Client: The target is a virion structural protein from an unclassified Caudoviricetes phage, with this sequence: MKEQNIDHNKPYTYVVSDSEGNMRVLTTLGDELQVQIDYAVGTGGKAKVEHIEEGIRGLCHSSTSTRLLRATVPGFYKMLEGIMGKIGRAMAEPENWTTGNNGRLAFHIETLFGADKKFWPLITQSVYERLQYDGYVSVDVQVAEDEEQPIKLVTRFGIPARMV

The starting minibinder is: MDLEEVEEELKELKKLKKEFEETLAEMIKRAKNPSPNRARNIRQIRRQKRQIKAITTLIEILEEYIEKRRKNQ

In silico complex, binder last:
Amino acid sequence: MKEQNIDHNKPYTYVVSDSEGNMRVLTTLGDELQVQIDYAVGTGGKAKVEHIEEGIRGLCHSSTSTRLLRATVPGFYKMLEGIMGKIGRAMAEPENWTTGNNGRLAFHIETLFGADKKFWPLITQSVYERLQYDGYVSVDVQVAEDEEQPIKLVTRFGIPARMV
Amino acid sequence: MDLEEVEEELKELKKLKKEFEETLAEMIKRAKNPSPNRARNIRQIRRQKRQIKAITTLIEILEEYIEKRRKNQ
């Protein structure tokens, strides 16, 4: 990089691809981005890291979008912060964690969820982006609905294993 | 909230949505190739579609908000 070094503690969004056409869009902290870059260099260009941009590119990236949601969707921000608070409190409970097959801790919680269905894409994506920005991995956020009562938000993620 | 500020953010969201859609198109194009990572590619495509749906929903909300503000003036 002839202009700036990657800041290991800042988030980046980028594309990882290989010579067989497999492609992933990733948002990670800069330490993982650097690992991907080093790997790509080691393959002599068979793997590539492209379109590197600092930041999380999505709904949570812009404080302006957050302010607009607060102004135009009554209760959205209060609900989002409530959900994030429930997740944070649930993380303190050992029963919500399991050990995965690689020894990595995995979190799973189901919380009561009362958002209008028309806002489900917004709220689930916002929760997803905040967790990803905080550095959690394998993040999945979705609504689990029964046929008559969509009542729970299912949140899953892992803690990255890193060498110090 | 200033209507000009809403219109400016809407423009940026539409630009971002277009970028997400271009990325999705490339992901789908590459997924046509046989690959041992097929399941991962399908999950990434679904992830990208969720992102596009979310930003589309926000764009629609803001467009409706702007239209109502202008009709009430």

How does it sit?

Consultant: All structures and binding outcomes here come from computation, not experiment. The binder lays two helices against the target. On the first, Glu9 meets target Thr64, Ser65 and Leu68, while Glu19 and Phe20 meet target Arg57. On the second, Arg50 pairs with target Asp140, and Leu58, Ile61 and Leu62 cover hydrophobic target residues, including Leu59, Leu68 and Phe119.

Client: What does K53M do, in the second helix?

Consultant: It is predicted to weaken binding. Methionine rests against target Pro121 just as lysine does, giving up a charge without finding a new partner. The local contacts don't explain the loss.

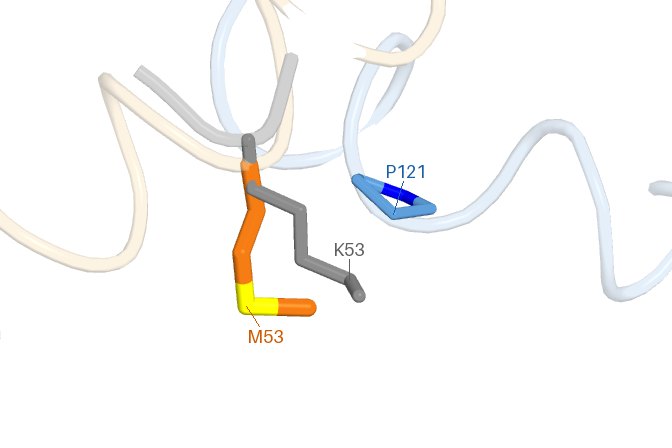
K53M beside target Pro121, with the old side chain gray, the new one orange and target residues blue. Dashes in these pictures mark polar contacts in a single prediction; the discussion ignores those that don't recur across predictions.

Client: And T23V with I61R, one in each helix?

Consultant: That mutant is far inferior by the score, with no reliable pose. Binder Thr23 only grazes the target, whereas Ile61 nestles against target Val73 and Phe119. A charge in that greasy patch is the likelier cause, though the changes aren't separated.

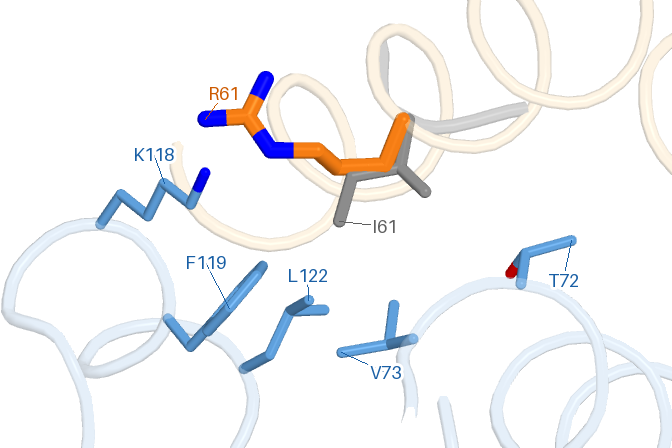
I61R overlaid on the parent's pose, near target Val73 and Phe119.

Client: How about R47Q, in the second helix?

Consultant: It is predicted to bind better. Glutamine keeps arginine's contact with target Tyr128 and adds a hydrogen bond to target Gln125, so a shorter, neutral polar side chain seems to fit. This mutant becomes the parent.

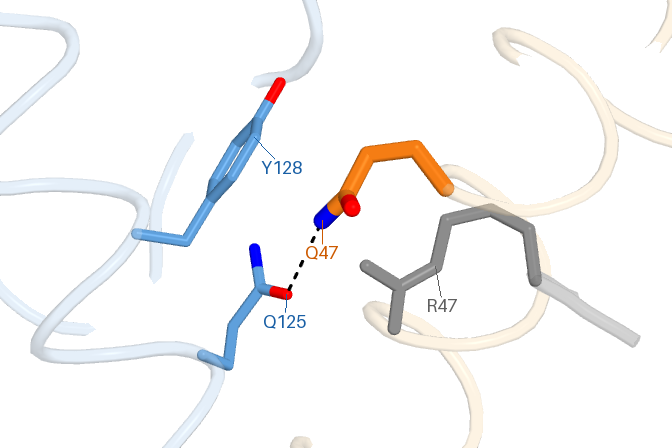
R47Q with target Gln125 and Tyr128.

Client: What if Q47Y comes with E5Q in the first helix?

Consultant: The pair is a predicted loss. Tyrosine still touches target Tyr128 but drops the hydrogen bond to target Gln125, and the pose moves. Binder Gln5 loses glutamate's salt bridge to target Arg67, which binder Glu9 picks up. Either change could be responsible.

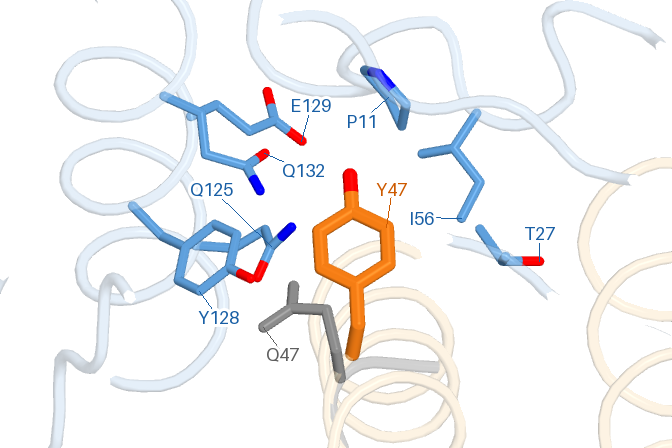
Q47Y near target Gln125 and Tyr128, with the old binder overlaid on the new pose.

Client: What about A54K, further along the second helix?

Consultant: It is predicted to be very harmful, and no dependable pose emerges. The alanine lies against target Gln125, probably in a space too tight for a long, charged side chain.

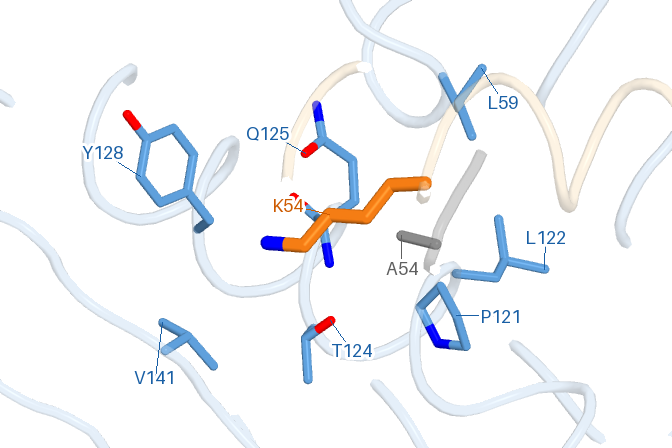
A54K among target Pro121, Leu122 and Gln125.

Client: And E9D with T23M, both in the first helix?

Consultant: Together they are predicted to be harmless, with no clear gain. Aspartate keeps glutamate's contacts with target Thr64 and Leu68, but trades the hydrogen bond to target Ser65 for a salt bridge to target Arg67, which binder Glu5 loses. Methionine adds a contact with target Val25. The parent stays.

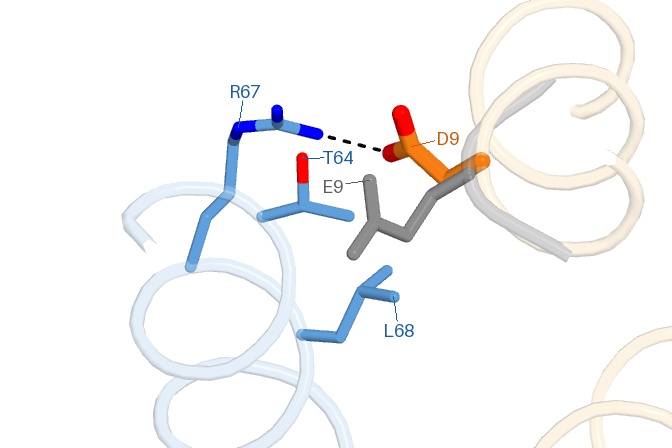
E9D near target Thr64, Arg67 and Leu68, with the old binder overlaid on the new pose.

Client: How does Q47F fare?

Consultant: It brings a large predicted loss. Like tyrosine, phenylalanine touches target Tyr128 without bonding to target Gln125. The binder shifts, and its Glu19 loses the salt bridge to target Arg57. This position apparently suits a slim amide more than a ring.

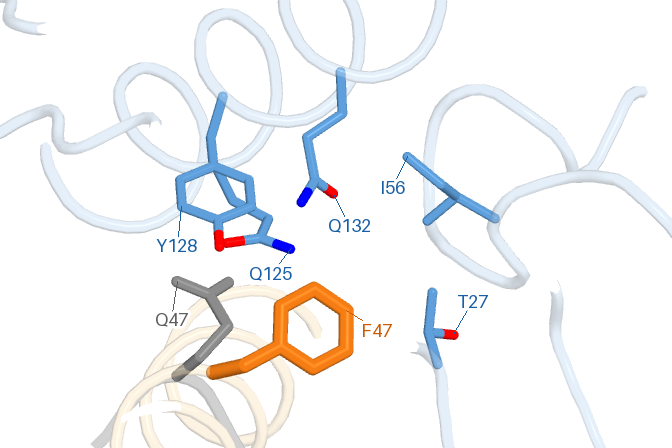
Q47F near target Gln125 and Tyr128, with the old binder overlaid on the new pose.

Client: What happens with E9K?

Consultant: Binding is predicted to weaken. Lysine retains the contacts with target Ser65 and Leu68 but leaves target Thr64, and binder Glu19 again parts from target Arg57. With target Arg67 nearby, a positive charge is plausibly less welcome than either acid.

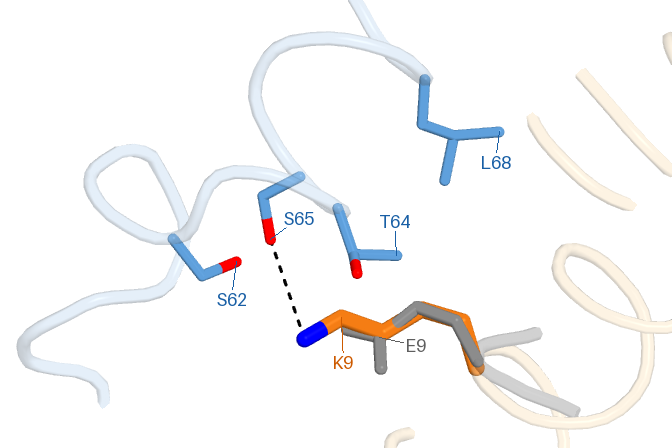
E9K with target Thr64, Ser65 and Leu68.

Client: And R50F with I55Y, in the second helix?

Consultant: This mutant is predicted to bind much worse. Phenylalanine forfeits arginine's salt bridge to target Asp140 and hardly reaches the target. Tyrosine replaces isoleucine's packing on target Leu59 with hydrogen bonds to the backbone of that residue and target Arg57. Losing the charge pair may matter, but so may the added bulk.

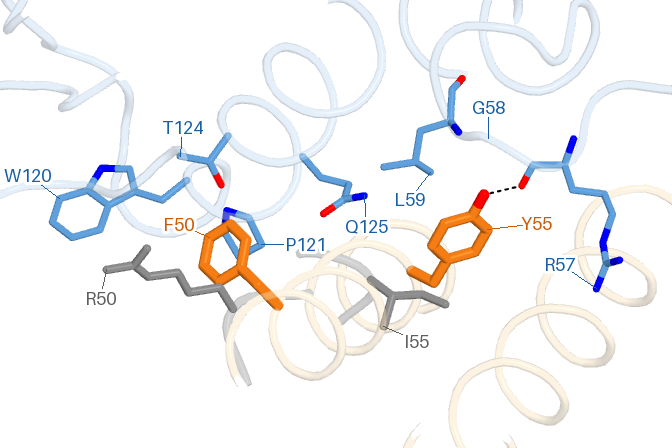
R50F and I55Y, with target Arg57, Leu59 and Gln125.

Client: What does Q51H do, in the same helix?

Consultant: It is inferior by the score. Histidine hydrogen-bonds to target Gln125 and Glu129, but gives up glutamine's bond to the backbone of target Arg57, and binder Ile55 comes off target Leu59. The hold on that target loop seems worth more than the new bonds.

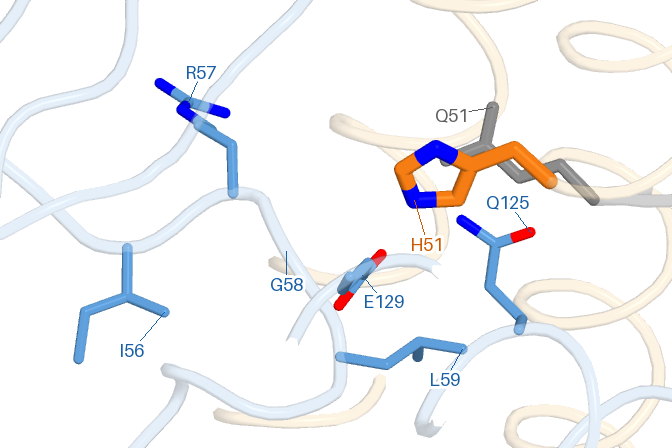
Q51H with target Arg57, Leu59, Gln125 and Glu129.

Client: What about F20K, in the first helix?

Consultant: That change is predicted to be harmful. Phenylalanine leans on target Arg57, while lysine finds no lasting partner, and binder Glu19 loses its salt bridge. An aromatic face can lie against arginine, whereas another positive charge is probably repelled.

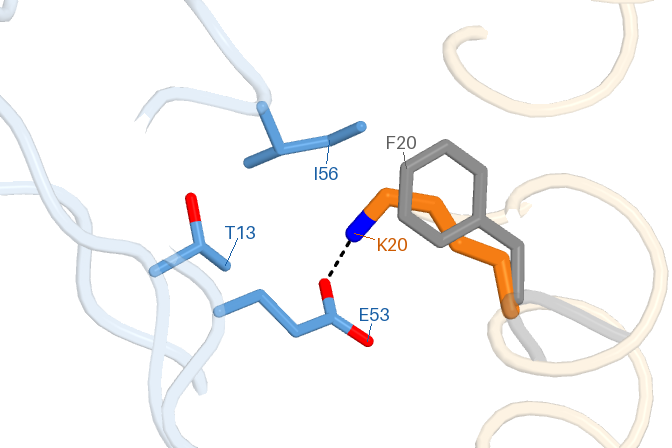
F20K near target Glu53 and Ile56, with the old binder overlaid on the new pose.

Client: And T57A, in the second helix?

Consultant: It is predicted to strengthen binding. In the parent, threonine only brushes target Lys118, Pro121 and Leu122; alanine settles against the latter two, perhaps because it allows a closer approach. The first helix's contacts also rearrange, with Leu13 reaching target Leu68 and Glu9 replacing Glu5 at target Arg67. This is the new parent, carrying R47Q and T57A.

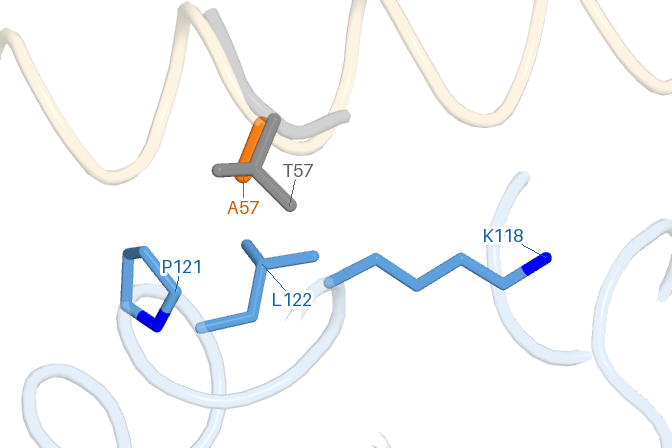
T57A with target Lys118, Pro121 and Leu122.

Client: How does M1W do, at the binder's amino terminus?

Consultant: It is predicted to bind worse. Methionine touches target Leu68 and Ala71, but tryptophan keeps only Ala71, and binder Glu9 loses its salt bridge to target Arg67. The rigid ring may fit this surface less well than a flexible chain.

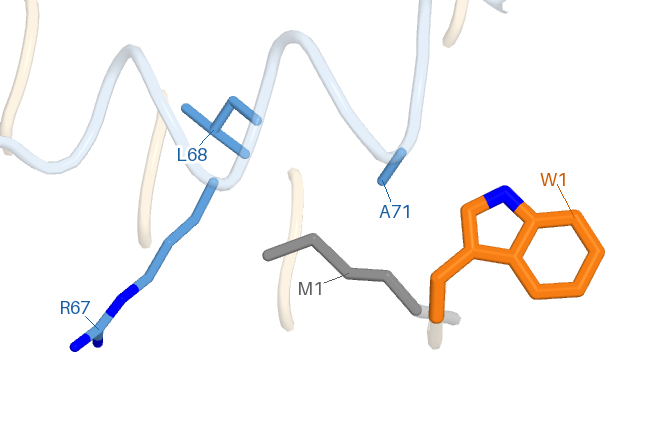
M1W with target Arg67, Leu68 and Ala71.

Client: What about I55V, in the second helix?

Consultant: It is about level by the score. Valine reaches target Leu59 just as isoleucine does, so the extra carbon appears dispensable. The parent keeps isoleucine.

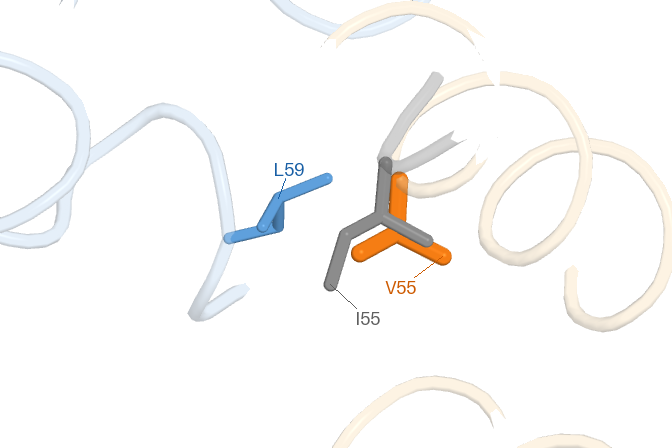
I55V beside target Leu59.

Client: And R43Y with L62V, in that same helix?

Consultant: The combination is a predicted gain. Arginine has no stable partner, whereas tyrosine lies against target Ser138 and Val139 and hydrogen-bonds to the latter's backbone. Valine keeps leucine's contact with target Leu68 but releases target Thr72. The pose shifts, bringing binder Phe20 onto target Leu59 and breaking the bond from binder Gln47 to target Gln125. Tyrosine's foothold is a plausible reason, but neither change is tested alone. Both enter the parent.

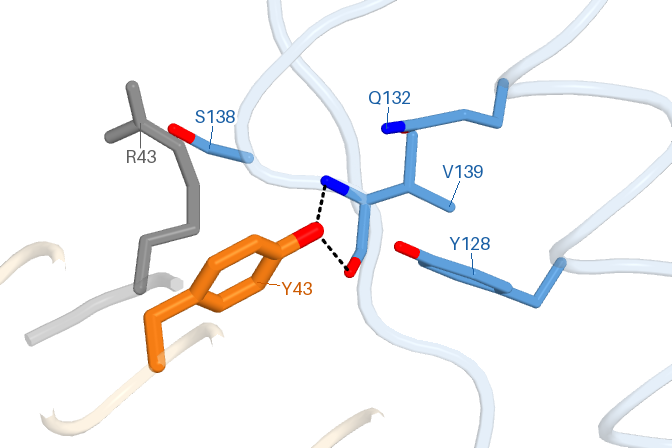
R43Y with target Ser138 and Val139.

Client: What does E12D do, in the first helix?

Consultant: It is predicted to be neutral. Either acid just skims target Thr64, so length probably matters little here. A salt bridge appears elsewhere, between binder Glu26 and target Arg24, without evident benefit. The change isn't kept.

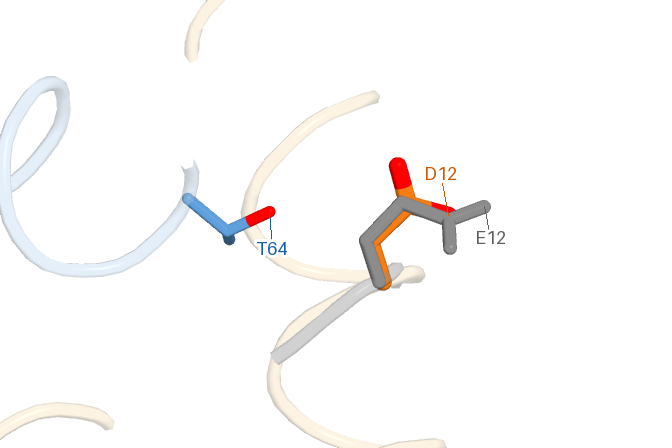
E12D beside target Thr64.

Client: Which design is best overall?

Consultant: The one carrying R43Y, R47Q, T57A and L62V. It is far superior to the start by the score, and its interface is modelled with confidence.

Its sequence is: MDLEEVEEELKELKKLKKEFEETLAEMIKRAKNPSPNRARNIYQIRQQKRQIKAITALIEIVEEYIEKRRKNQ

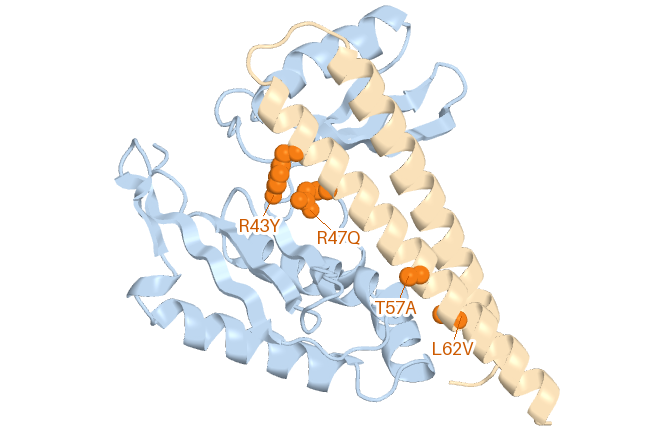
The final complex, with the target pale blue, the binder pale orange and side chains that differ from the start as orange spheres.

Client: So what does this target want from a binder?

Consultant: The predictions favor a close-fitting second helix, with alanines at binder positions 54 and 57 against the target surface around Pro121. Hydrophobic binder residues Leu13, Leu58, Ile61 and Val62 cover the patch containing target Leu68, Leu69 and Phe119, with Met1 at its edge. Binder Phe20 meets target Arg57 and Leu59, and isoleucine or valine serves at binder position 55.

Around these, the favored binder has an acid at 9 for target Arg67 and an arginine at 50 for target Asp140. Its Gln51 bonds to the backbone of target Leu59 and to target Gln125, while its Gln47 and Tyr43 bond to the backbone of target Val139.

The predictions argue against lysine at binder positions 9, 20 and 54, aromatic rings at 47, histidine at 51, methionine at 53 and tryptophan at 1. Arginine at 61, phenylalanine at 50 and tyrosine at 55 also look risky, though each appears only alongside another change.